Designing a minibinder for a plant cyclin

The target is the G2/mitotic-specific cyclin S13-7-like protein from Mesangiospermae, or possibly one domain of it.

Target sequence: MENMKFFFAELGLMNYKTTISYCPSMLAAASIYAARSTLSKTPLWTQTLQHHIGYSEDQLTECAKQLVSYHLGAAESKLKAIYRKFSSPDRGAVAFFPPARNLLPPTTTDAASSS

Starting binder sequence: DFEEVFEALPEMKIDTMDYDWAGDPEAIIREWNAAVERRYPGDAAKRARLKRKIRVFVLRMHQMGLVFKKFREAERLTNQ

All structures and binding outcomes here are computed predictions, and none has been measured in a lab.

In round one, with R60Y, the binder's predicted hold on the target is essentially unchanged. R60, in the binder's third helix, rests against the target's P24. Tyrosine keeps that contact, reaches the target's L13, T19 and L27, and hydrogen bonds to the backbone of its Y22. Meanwhile the binder's V67 loses touch with the target's I53. The added contacts bring no net gain, so the starting design remains the parent, the design on which the next substitution is made.

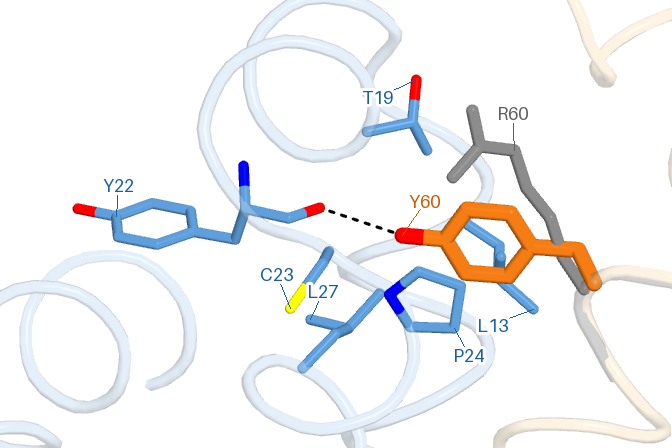
R60Y beside target residues L13, T19, Y22, C23, P24 and L27, with the old side chain in gray, the new one in orange and the target's residues in blue. Only one of the repeated predictions is pictured each time, with dashes for its possible hydrogen bonds; some don't hold up in repeat predictions, and the text doesn't count them.

In round two, R72H is predicted to leave the binder about as potent at binding as the parent. R72, also in the third helix, only grazes the target's E2, whereas histidine lies against it and forms a hydrogen bond. Such a bond may be worth little when water can serve as a partner instead. R72 stays.

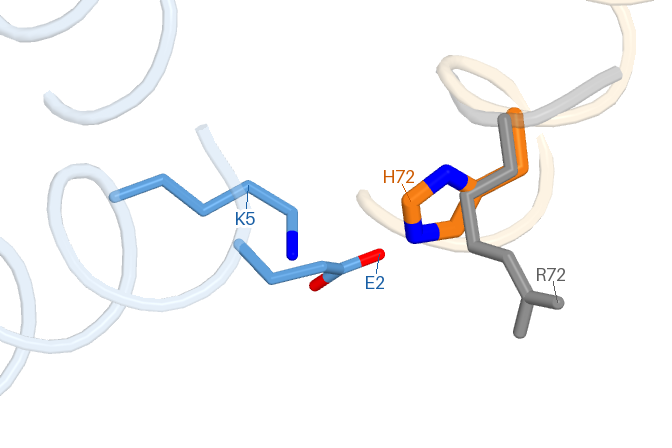
R72H with the target's E2 and K5.

Round three's F57L seems inconsequential for predicted binding. Phenylalanine and leucine at this third-helix position both touch the target's L13, which suggests that the contact needs a hydrophobic side chain but not an aromatic ring. The parent keeps F57.

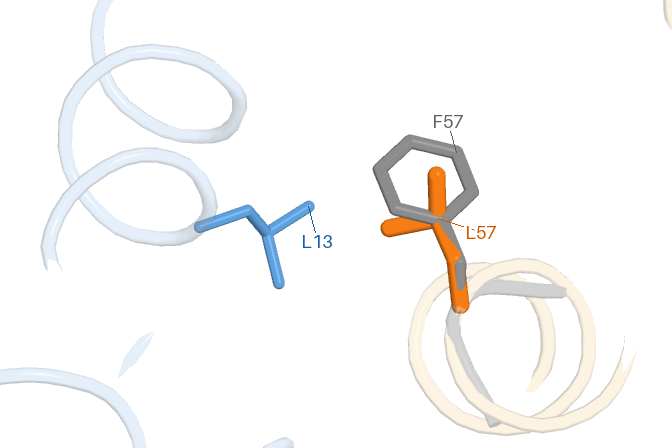
F57L next to the target's L13.

With T16D/F68T in round four, the modelled hold loosens sharply. In a binder loop, T16 hydrogen bonds to the target's E10 and K85; aspartate loses those bonds and just brushes the target's R91. In the third helix, F68 spreads across the target's K5, F6, A9, A28 and I32, of which threonine retains only F6. The binder also shifts on the target, and its D15 loses a salt bridge to R91.

Removing a large ring from a mostly hydrophobic patch could be costly, as could putting an acid near the target's E10. This round cannot separate the two, and neither substitution is kept.

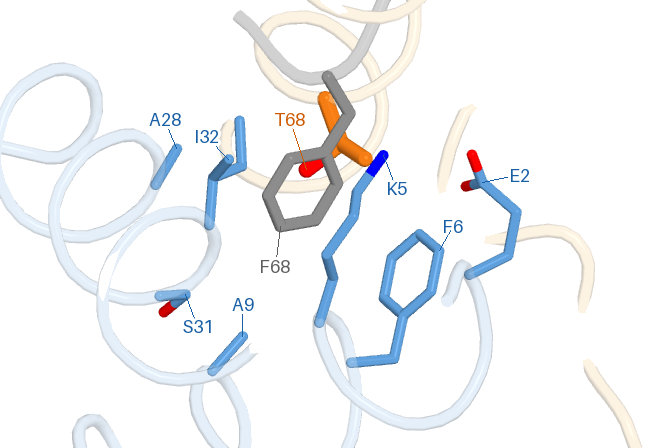
F68T among the target's E2, K5, F6, A9, A28, S31 and I32.

In round five, F68Y yields a binder expected to bind about as well as the parent. Tyrosine preserves the packing against the target's K5, F6, A28 and I32, drops A9 and adds a hydrogen bond to S31. The patch apparently accommodates a hydroxyl while the bulk of the side chain remains, but does not reward it. F68 stays.

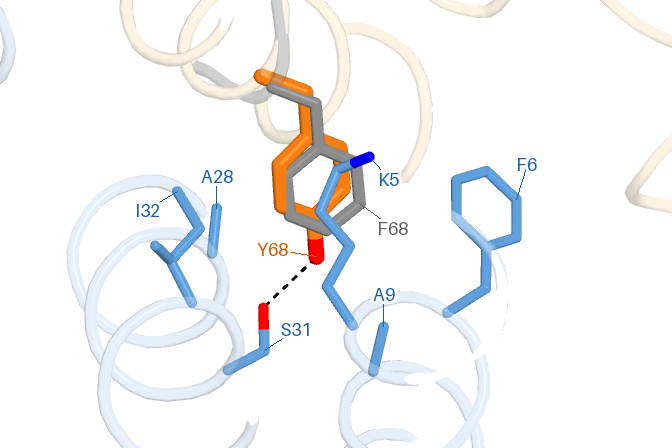
F68Y among the target's K5, F6, A9, A28, S31 and I32.

Round six's E75Q appears to make no real difference to computed binding. Late in the third helix, E75 skims the target's M1, and glutamine just as lightly skims its R36 and L49. The binder's T78 comes to rest on the target's T48. With so little contact at position 75, the charge probably matters little, and the parent is unchanged.

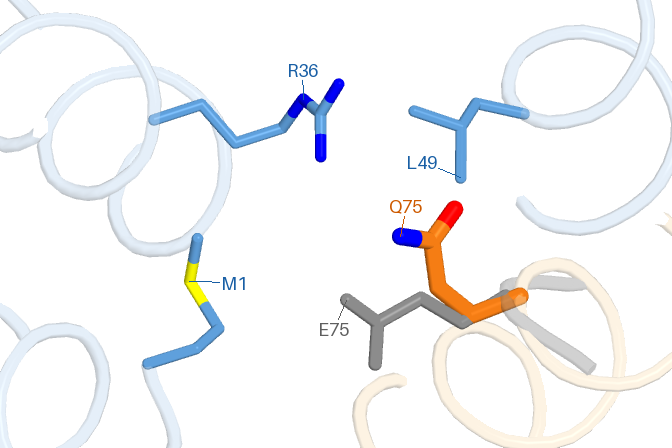
E75Q near the target's M1, R36 and L49.

With M64A/F68M in round seven, the predicted grip weakens. M64, in the third helix, fills a hydrophobic site made of the target's A9, L13, P24, L27 and A28, and alanine hardly reaches it. Methionine at 68 still meets the target's K5, A28 and I32 but misses F6 and A9. The binder's first helix also loses some packing against the target's E10, L13 and M14. The emptied site at 64 is a plausible cause, though this pair alone cannot establish that. Both substitutions are dropped.

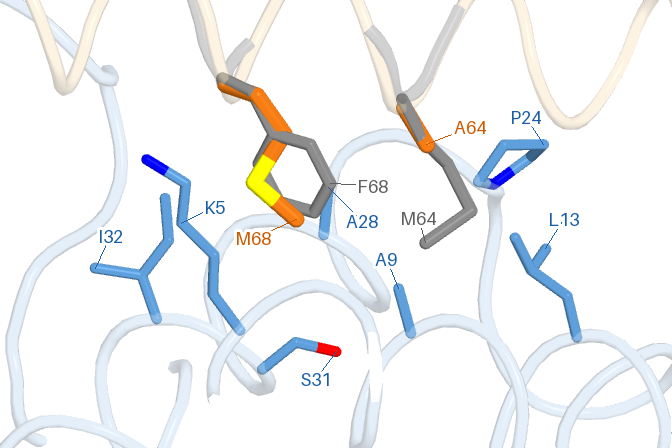
M64A/F68M with the target's K5, A9, L13, P24, A28, S31 and I32.

In round eight, D1Q is predicted to make the binder more potent at binding. At the binder's N-terminus, aspartate has only glancing contact with the target's Y16, while glutamine settles against it. A longer, neutral side chain likely lies along an aromatic ring more comfortably than a short, strongly hydrated acid. This design becomes the parent.

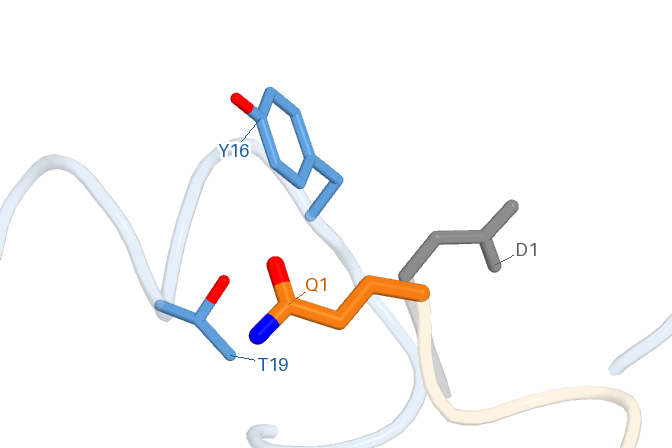
D1Q with the target's Y16 and T19.

Round nine's T78E looks favorable to modelled binding. Near the end of the third helix, T78 touches the target's T48. Glutamate keeps this contact and extends to T46 in a target loop, packing against it and forming a hydrogen bond. The binder's A74 also gains contact with the target's T48 and L49, although its R72 now sits near the like-charged K5 of the target. The longer reach may secure this end of the helix. T78E joins D1Q in the parent.

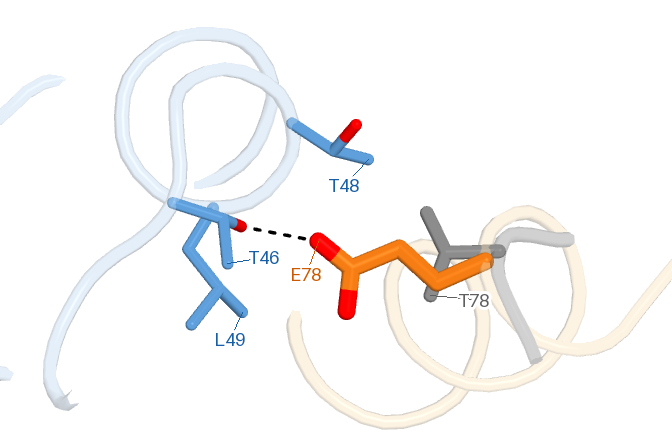
T78E with the target's T46, T48 and L49.

With M17E in round ten, the computed hold slackens. From its binder loop, M17 lies against the target's aromatic F6 and F86. Glutamate gives these up for salt bridges with the target's K85 and R91, and also comes close to its negatively charged E10. The new ion pairs seem unable to make up for the lost hydrophobic packing and the repulsion. M17 is retained.

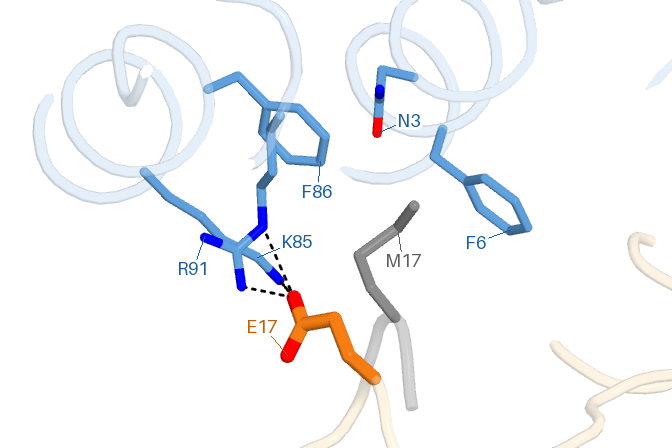
M17E with the target's N3, F6, K85, F86 and R91.

In round eleven, D15Y/M64K leaves a binder predicted to be far less potent at binding than the parent. The loop residue D15 forms a salt bridge with the target's R91, whereas tyrosine merely grazes its K85. Lysine at 64 keeps the target's P24, L27 and A28 but loses A9 and L13, and brings a charge to a hydrophobic site. The binder's T16 also loses its hydrogen bond to the target's E10, and the binder's F6 loses some packing. Either substitution could be responsible, and both are discarded.

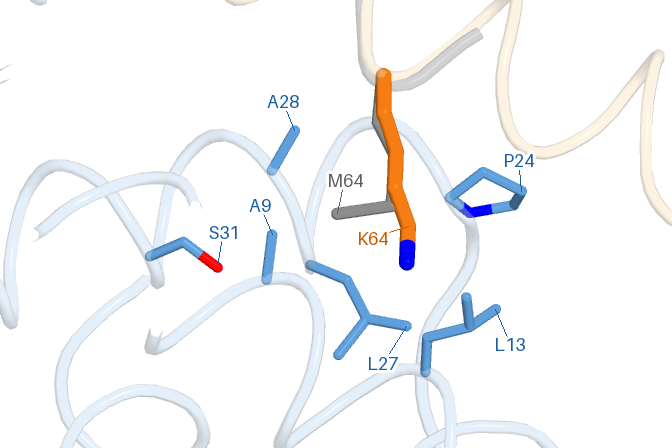
M64K with the target's A9, L13, P24, L27, A28 and S31.

Round twelve's F68M, this time alone, seems to have little effect on predicted binding. Methionine covers the same target residues as phenylalanine does in this parent: K5, F6, A28 and I32. A large, mostly nonpolar side chain appears sufficient here, with or without a ring. That points to M64A as the likelier source of the loss in round seven, although the parent has changed since then. F68 stays.

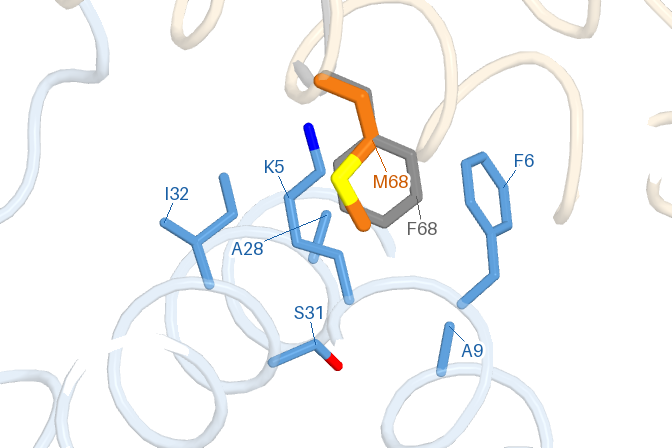
F68M among the target's K5, F6, A9, A28, S31 and I32.

With F2H/T16L in round thirteen, the predicted hold tightens. In the first helix, histidine keeps the contact F2 has with the target's L13 but loses T19. In the loop, leucine replaces the hydrogen bonds from T16 to the target's E10 and K85 with packing against E10. Elsewhere, the binder's M17, R60 and V67 gain the target's E2, L13 and A29 respectively, while the binder's F6 and M61 lose some packing.

The contacts offer no clear explanation for the gain, and neither substitution can be credited alone. They do suggest that the hydrogen bonds of T16 are dispensable. Both substitutions enter the parent.

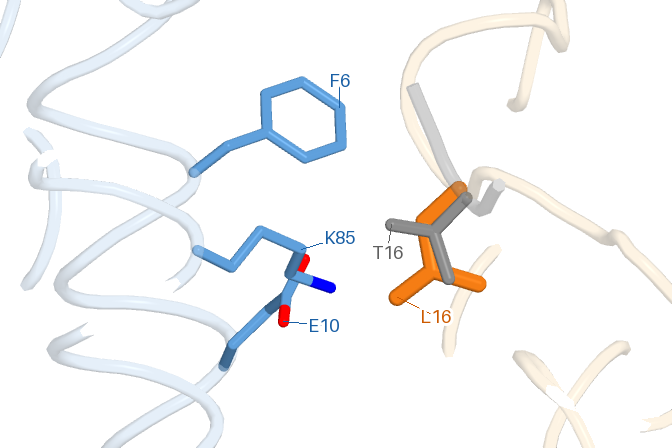
T16L with the target's F6, E10 and K85.

In round fourteen, M17N/K70F is expected to make the binder less potent at binding. M17 now spans the target's E2, N3, F6 and F86, and the shorter, polar asparagine holds on to F6 alone. In the third helix, K70 rests on the target's H52, while phenylalanine only brushes H52 and I53. A new salt bridge between the binder's R72 and the target's E2 does not rescue the design. The result agrees with round ten in suggesting that position 17 needs hydrophobic reach, but K70F may share the blame. Neither is kept.

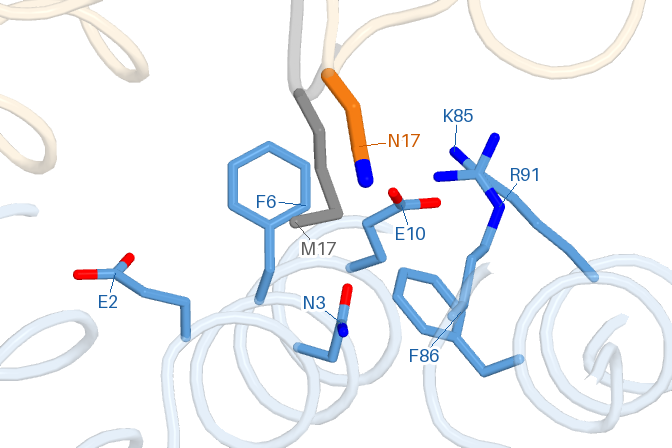
M17N with the target's E2, N3, F6, E10, K85, F86 and R91.

Round fifteen's V67F appears strongly unfavorable to modelled binding. V67, in the third helix, sits against the target's small S25, A28 and A29. Phenylalanine touches these plus I32, I53 and Y55, yet farther along the helix the binder's K70, F71 and A74 lose the target's H52, M1 and T48 respectively. The rigid ring may be too bulky, disturbing the fit of the helix, and a new salt bridge from the binder's E75 to the target's R36 does not compensate. V67 stays.

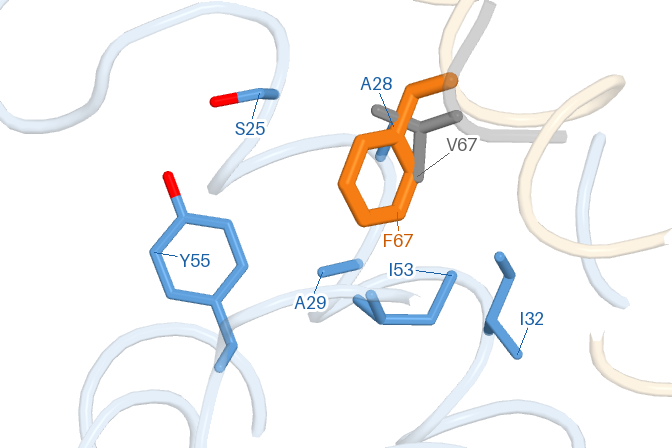
V67F with the target's S25, A28, A29, I32, I53 and Y55.

With V67L in round sixteen, the computed hold is about the same as the parent's. Leucine keeps the target's S25, A28 and A29 and adds I53, without the neighboring losses seen with phenylalanine. There seems to be room for a slightly larger aliphatic side chain, but no benefit, so V67 is retained.

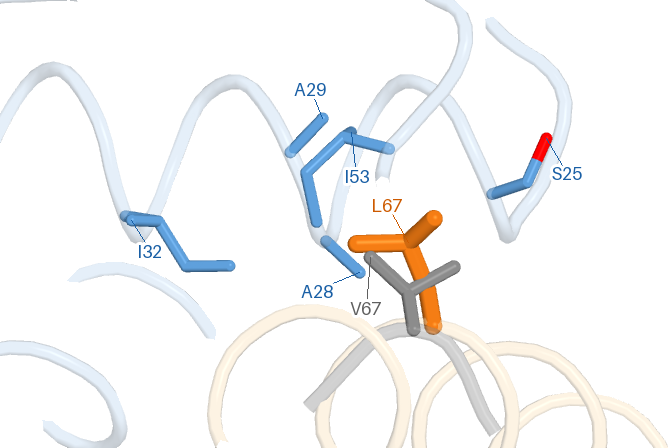
V67L with the target's S25, A28, A29, I32 and I53.

The best design overall is the parent from round thirteen, carrying D1Q/F2H/T16L/T78E. Its interface is confidently modelled, and it is predicted to bind far better than the starting design.

Final binder sequence: QHEEVFEALPEMKIDLMDYDWAGDPEAIIREWNAAVERRYPGDAAKRARLKRKIRVFVLRMHQMGLVFKKFREAERLENQ

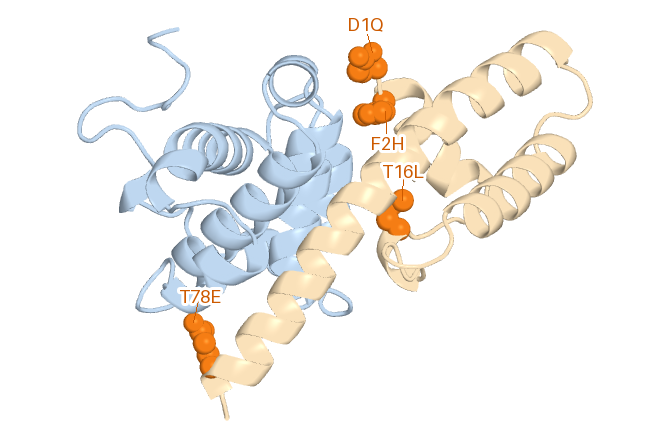
The final complex, with the target in pale blue, the binder in pale orange and the side chains that differ from the start as orange spheres.

For this target, the predictions favor a hydrophobic core supplied by the binder's third helix. That means a long, uncharged side chain such as M64 against the target's A9, L13, P24, L27 and A28, a modest aliphatic one (valine or leucine) at 67, and a large one (phenylalanine, tyrosine or methionine) at 68 against the target's K5, F6, A28 and I32. Position 57 takes phenylalanine or leucine. In the loop, they favor M17 against the target's F6 and F86. The binder's F6, W21 and F71 add further packing but are never varied, and the salt bridge from its D15 to the target's R91 is never tested alone.

The predicted gains come from around that core: a neutral glutamine at 1 against the target's Y16, a glutamate at 78 reaching the target's T46, and H2 together with L16. The predictions argue against an aromatic ring at 67, a charged or short polar residue at 17 and, on evidence from paired substitutions, a small residue at 64 or 68 or a charge at 64. Extra contacts alone, as at 60 and 72, need not improve predicted binding, and new salt bridges here do not make up for lost hydrophobic fit.